The target was an acyl carrier protein from Cytophagales: MKKQVIDILKEFGIPESAITDQTHFSRDLGMDSLDSVDLIMQLEREFGIRIPDEDYHKLTTVQDVLTYLEAEQAATA

The starting antibody Fv, with heavy (H:) and light (L:) chains each numbered sequentially, was: VH: QVQLVQSGAEVKKPGSSVKVSCKASGGTSSSVSTHWVRQAPGQGLEWIGRIMLFNGRTNYNQKFKGRATITADKSTSTAYMELSSLRSEDTAVYYCARQYVEDGVLTYYWGQGTLVTVSS VL: QIQLTQSPSSLSASVGDRVTITCSASSSVEFVYWYQQKPGKAPKAWIYYTDELESGVPSRFSGSGSGTDYTLTISSLQPEDFATYYCQQGPGSSLTFGGGTKVEIK

In silico complex, binder last:
């Protein structure tokens, strides 16, 4: 899971040295709302899920994404 | 160390445009974005906008939207800021500030500044 | 949008004095950056994430604060500290600067 998320961020063009669990997409990487939608769409494709708009605010750091995906997989198990 | 070198001083007439360049050299290239900031004589710092280097998206201070255009050429490590419809209050030193993230720490390096004088 | 108000706008102090500069935000922010600028020079990054000193910054400098109120402190002012100091906040997509505090020799 974490490796897949990191690979998505690298394909998004983010340098690997900028990726830590605490990396904040808006604060540290300067991503705006359009960048966030693009990232969320890539996560949906990779993990075969839907992330509803009301959950976007839960995805502010790399760790937040990992936590969300773990909860999503547990709900389907 | 990373060094940012900006293009030289310019004198412009009202109504014209100026394009300032900012080339990065030296150091490790983990850069994320380039910001443009100006400082009128005797005044504080004013943010103009930025370009995110990995996708080319820009964000502008609303004051400059429609007049400022920020671009980048990743192959030459150079960012550009063009300001159109110049007027006397645009006289300022224009700085680029390049954002780097290393080991999870956000750092900014600044260019030397470019004086743009707009005189009638 | 968030406004940053620095206080005082200028101050006059002697070598060895303790100097405190404040930066107040119109609404809560997570952290601020501080920059030092000398006449005719570009700003230099000085303090990041509120209280972390940039490399080469003397230990007499410190930063503190949270929410809307932040400070930069010089514990014992030195001749090379006479400059203008700016606070800055914002996510990487948008920046806001304070008006600056000029520190002059008495």

All structures and binding effects described here were predicted by computation, and none was measured.

The first candidate, H:R57→Y, scored below the starting design, which remained the baseline. The arginine, in CDR-H2, had rested against target L34 and D35 and formed salt bridges with D35 and D38. With tyrosine, the antibody could not be placed reliably on the target, probably because a neutral ring could not replace a positive charge beside these acidic residues.

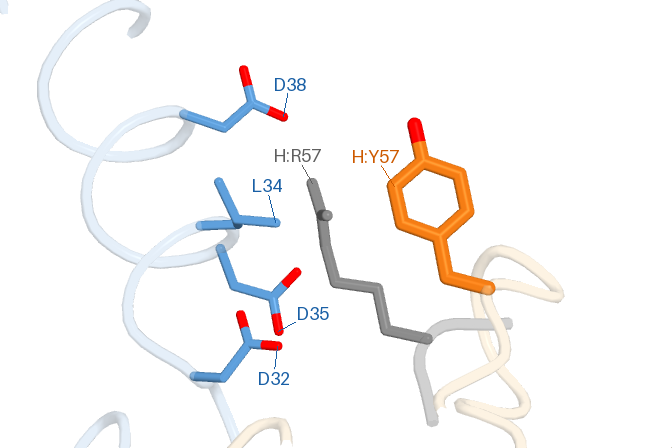
H:R57→Y, with the old side chain in gray, the new one in orange, and target D32, L34, D35 and D38 in blue. Dashes in these pictures mark polar contacts in a single prediction; the text follows the consensus of the predictions, so the two can differ.

For H:F54→Y + H:N55→T + H:V101→P, the predicted effect was negative. In CDR-H2, H:F54 had covered target F12, G13 and I14 while H:N55 hydrogen-bonded to D35. In CDR-H3, H:V101 had touched target A18. No dependable binding mode emerged, and any of the three substitutions could have been responsible.

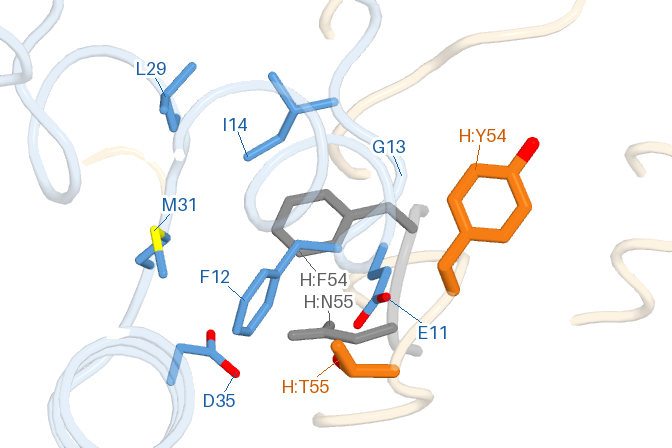
H:F54→Y + H:N55→T near target F12, G13, I14 and D35.

H:T34→V + H:G104→P + H:L106→A scored about level with the baseline and was not kept. Position H:34 made no lasting target contact with either residue, and proline at H:104 traded faint contact with target S17 and T20 for faint contact with D28. Alanine at H:106 still sat against target D28, suggesting that leucine's bulk was dispensable.

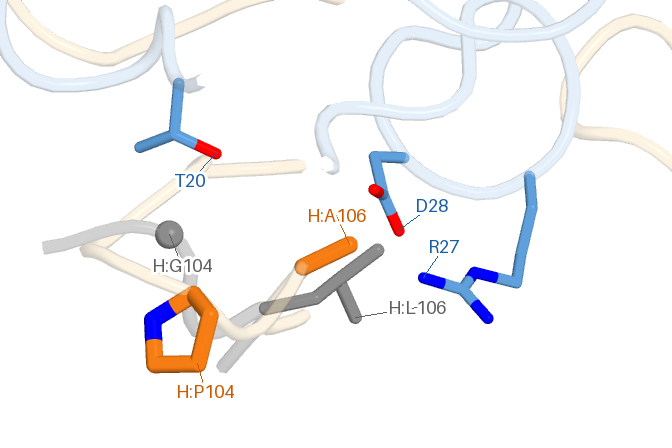
H:L106→A + H:G104→P beside target T20, R27 and D28.

The next candidate, H:S30→T + H:M52→Y + H:Q99→F, scored below the baseline. H:M52 had nestled against target G30 and M31, whereas H:S30 had only grazed P15 and S17, and H:Q99 had brushed R27 and D28. Rigid aromatic rings may have crowded places that suited flexible side chains, but the new complex was too uncertain to show this.

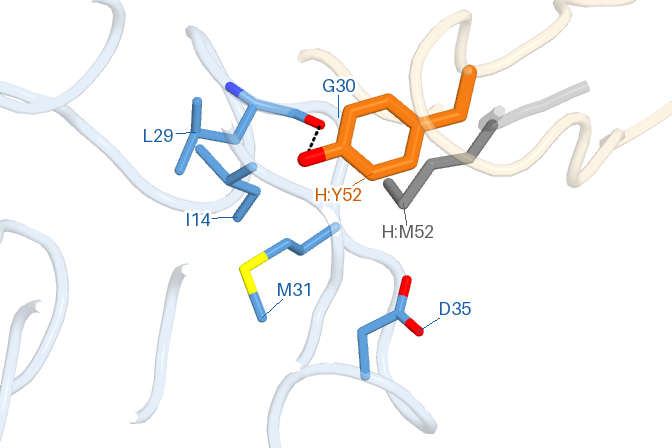
H:M52→Y among target I14, L29, G30, M31 and D35.

L:S93→T, in CDR-L3, had a negative predicted effect. Serine had made only glancing contact with target G30, yet threonine left no convincing placement for the antibody. The contacts did not explain why an added methyl group mattered.

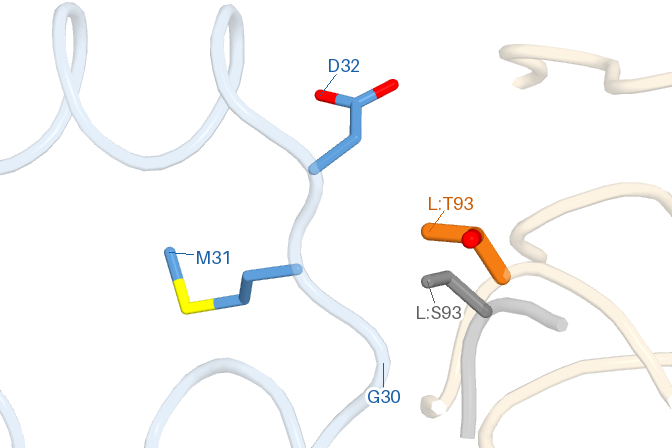
L:S93→T next to target G30, M31 and D32.

With H:R50→L + H:R57→Y + H:G104→E, the design scored below the baseline. Leucine could not reproduce the hydrogen bond from H:R50 to the backbone of target G30, nor tyrosine the salt bridges to D35 and D38. Removing two arginines and adding a glutamate plausibly made a poor match for an acidic surface, although no trustworthy complex was available to check.

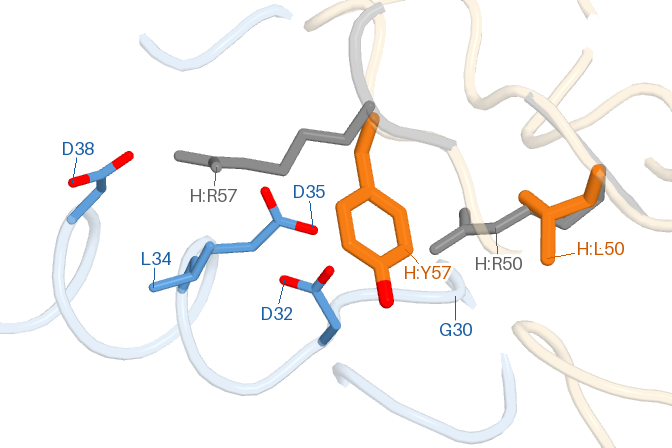
H:R57→Y + H:R50→L laid onto the earlier design's pose, with target G30, D32, L34, D35 and D38.

The predicted effect of L:P91→S was negative. This CDR-L3 proline had hardly reached target S26, but without it the binding orientation became uncertain. Since proline restricts the backbone, its value may have lain in holding the loop's shape.

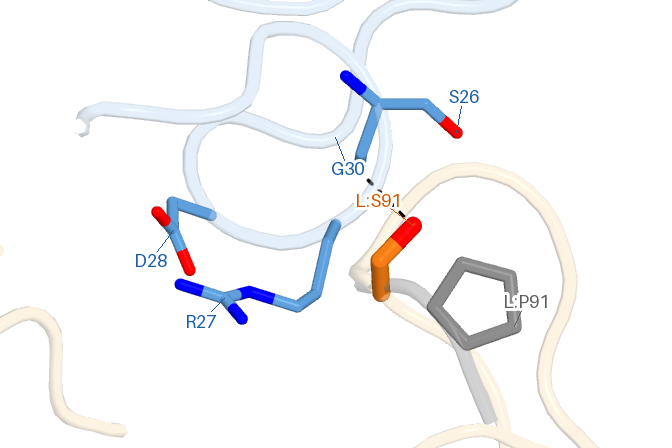
L:P91→S near target S26, R27, D28 and G30.

L:F31→K, in CDR-L1, scored below the baseline. Phenylalanine had lain against target R27, and the lysine version found no clear fit. An aromatic face pairs well with arginine's flat, charged group, so lysine likely exchanged an attraction for repulsion between positive charges.

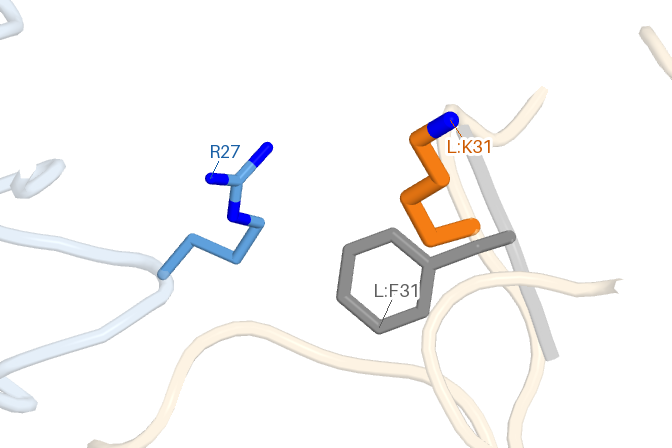
L:F31→K beside target R27.

H:F54→M + H:L106→S + L:E52→N scored above the baseline and took its place. Methionine kept the contacts with target F12, G13 and I14 and added M31, perhaps because a flexible hydrophobic chain could follow the surface more closely. Serine at H:106 only skimmed target D28, and L:52 had no persistent contact before or after. Elsewhere, H:V32 lost its contact with target L29. The gain could not be assigned to any one substitution.

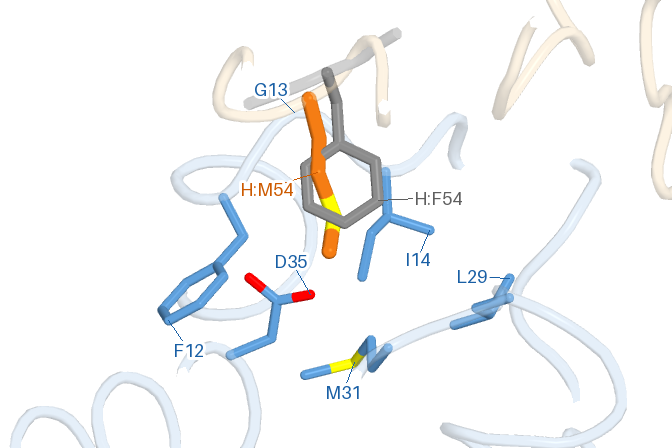
H:F54→M among target F12, G13, I14, L29, M31 and D35.

H:S30→G made no appreciable difference to the prediction, so the baseline kept its serine. Both residues lightly touched target P15 and S17, suggesting that this CDR-H1 side chain contributed little.

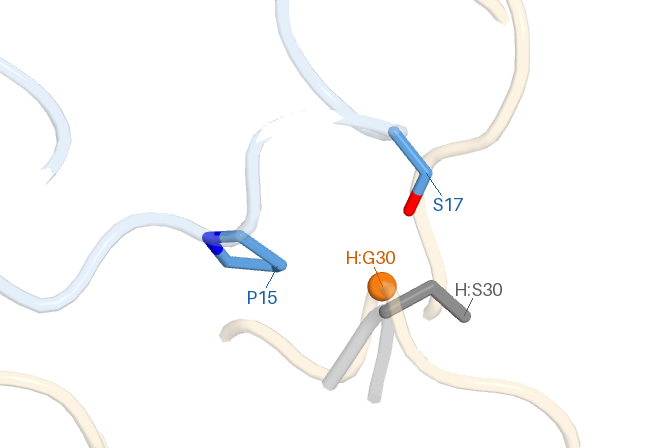
H:S30→G beside target P15 and S17.

H:M54→F + L:F31→Y + L:S94→D came out roughly even with the baseline and was set aside. Restoring phenylalanine dropped the contact with target M31, tyrosine at L:31 still leaned on target R27, and L:94 remained without a stable partner. Either aromatic ring therefore seemed acceptable at L:31, and methionine did not appear essential at H:54, though opposing effects could have cancelled.

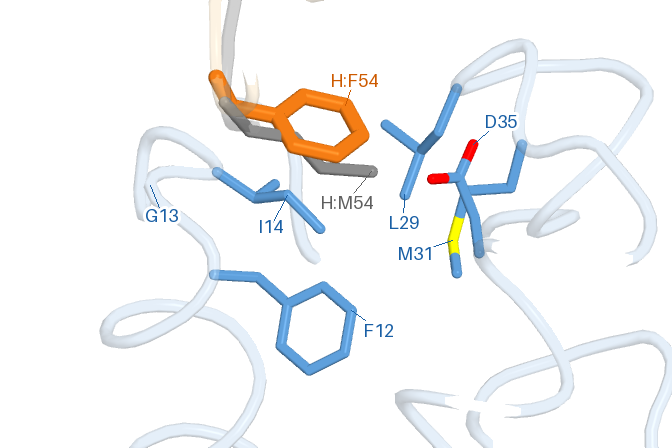
H:M54→F with target F12, G13, I14, L29, M31 and D35.

For H:M54→Y + H:N55→T, the predicted effect was negative. Methionine had occupied the hydrophobic patch around target F12 and M31, with asparagine hydrogen-bonding to D35, and their replacements gave no credible complex. The same pair of new residues had appeared in the second candidate. Tyrosine's hydroxyl may have suited the patch poorly, or threonine may have been too short to reach D35, but neither was tried alone.

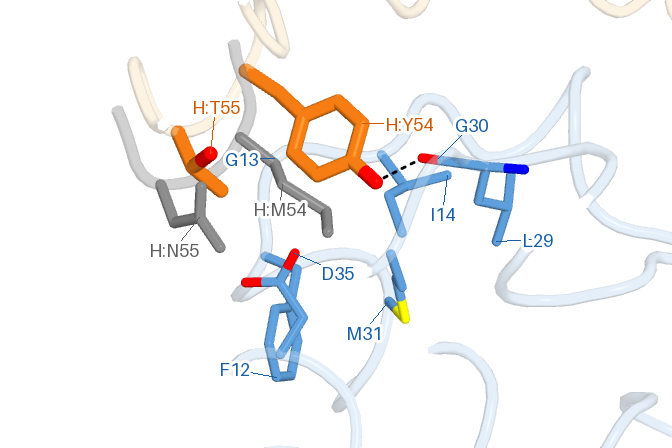
H:M54→Y + H:N55→T near target F12, G13, I14, M31 and D35.

L:E30→D + L:Y49→H had a positive predicted effect, and both substitutions joined the baseline. Glutamate at L:30 had lacked a steady partner, whereas the shorter aspartate settled against target R27 and formed a salt bridge. Histidine at L:49, in CDR-L2, gave up tyrosine's contact with target R27 and its hydrogen bond to D28, while L:G92 gained a backbone-to-backbone hydrogen bond with R27. The new arrangement around R27 apparently outweighed the losses, though the two substitutions were not separated.

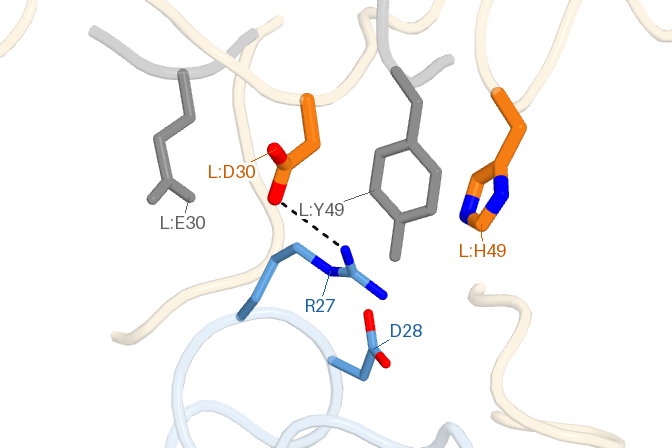
L:Y49→H + L:E30→D around target R27 and D28.

H:G104→N scored far above the baseline and was carried forward. Glycine had only brushed target A18, T20, T23 and D28, but asparagine fitted against Q22 and T23. In addition, H:V32 regained target L29 and H:V101 gained a backbone hydrogen bond to target S17. A modest polar side chain seemed to suit this polar patch, and replacing flexible glycine may also have steadied CDR-H3.

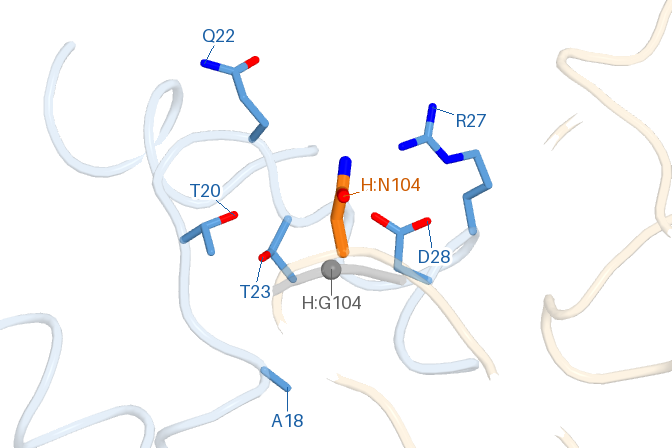
H:G104→N among target A18, T20, Q22, T23, R27 and D28.

H:S30→G + H:V32→I scored below the baseline. Glycine still grazed target P15 and S17, and isoleucine met P15 and L29 as valine had, but the backbone hydrogen bond from H:V101 to target S17 disappeared. Because H:S30→G alone had been neutral on an earlier baseline, the larger isoleucine was the likelier cause, perhaps by nudging CDR-H3 aside.

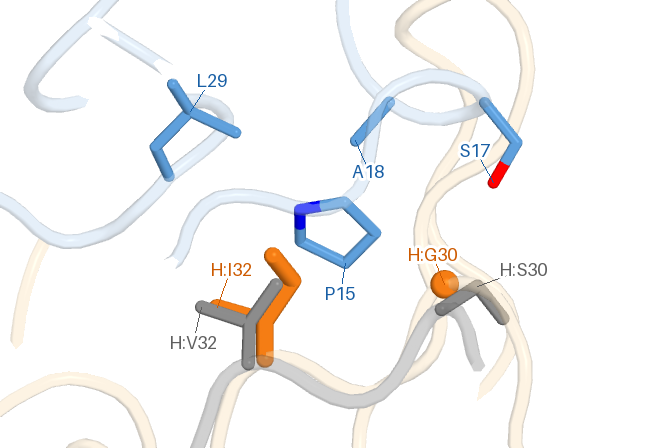
H:V32→I + H:S30→G near target P15, S17, A18 and L29.

The best design overall carried H:F54→M + H:G104→N + H:L106→S + L:E30→D + L:Y49→H + L:E52→N. It scored far above the start, with moderate confidence in its predicted interface.

Its sequence was: VH: QVQLVQSGAEVKKPGSSVKVSCKASGGTSSSVSTHWVRQAPGQGLEWIGRIMLMNGRTNYNQKFKGRATITADKSTSTAYMELSSLRSEDTAVYYCARQYVEDNVSTYYWGQGTLVTVSS VL: QIQLTQSPSSLSASVGDRVTITCSASSSVDFVYWYQQKPGKAPKAWIYHTDNLESGVPSRFSGSGSGTDYTLTISSLQPEDFATYYCQQGPGSSLTFGGGTKVEIK

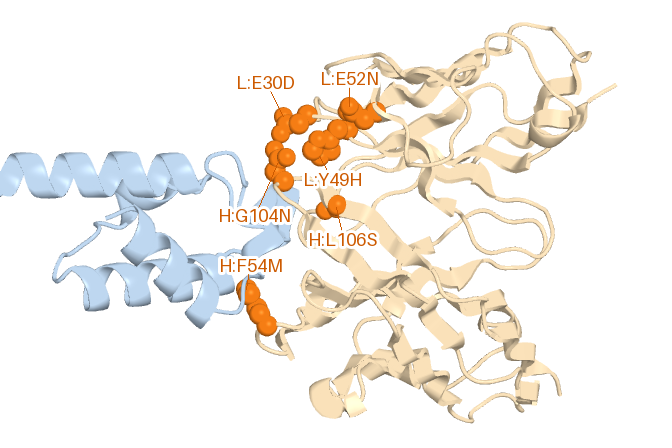
The whole final complex, with the target in pale blue, the binder in pale orange, and side chains that differ from the start as orange spheres.

Taken together, the predictions favored a CDR-H2 that matched both the acidic and the hydrophobic parts of this target. That meant arginine at H:57 for target D35 and D38, with hydrogen bonds from H:N55 to D35, H:N59 to D32 and H:R50 to the G30 backbone. Nonpolar side chains handled the rest: H:M52 against target G30 and M31, and methionine or phenylalanine at H:54 against F12 and G13.

Around target R27, they favored an aromatic ring at L:31 and aspartate at L:30, with L:P91, L:G92 and L:S93 left intact. In CDR-H3, the clearest single gain came from asparagine at H:104 against target Q22 and T23. Nearby, H:V101 held target S17, A18 and L29, a small residue sufficed at H:106 beside D28, and compact H:V32 covered P15 and L29.

The predictions argued against removing the H:57 arginine or placing lysine at L:31, next to target R27. Less certainly, since these were tried only in combinations, they disfavored aromatic rings at H:52 and H:99, tyrosine at H:54 with threonine at H:55, and extra bulk at H:32.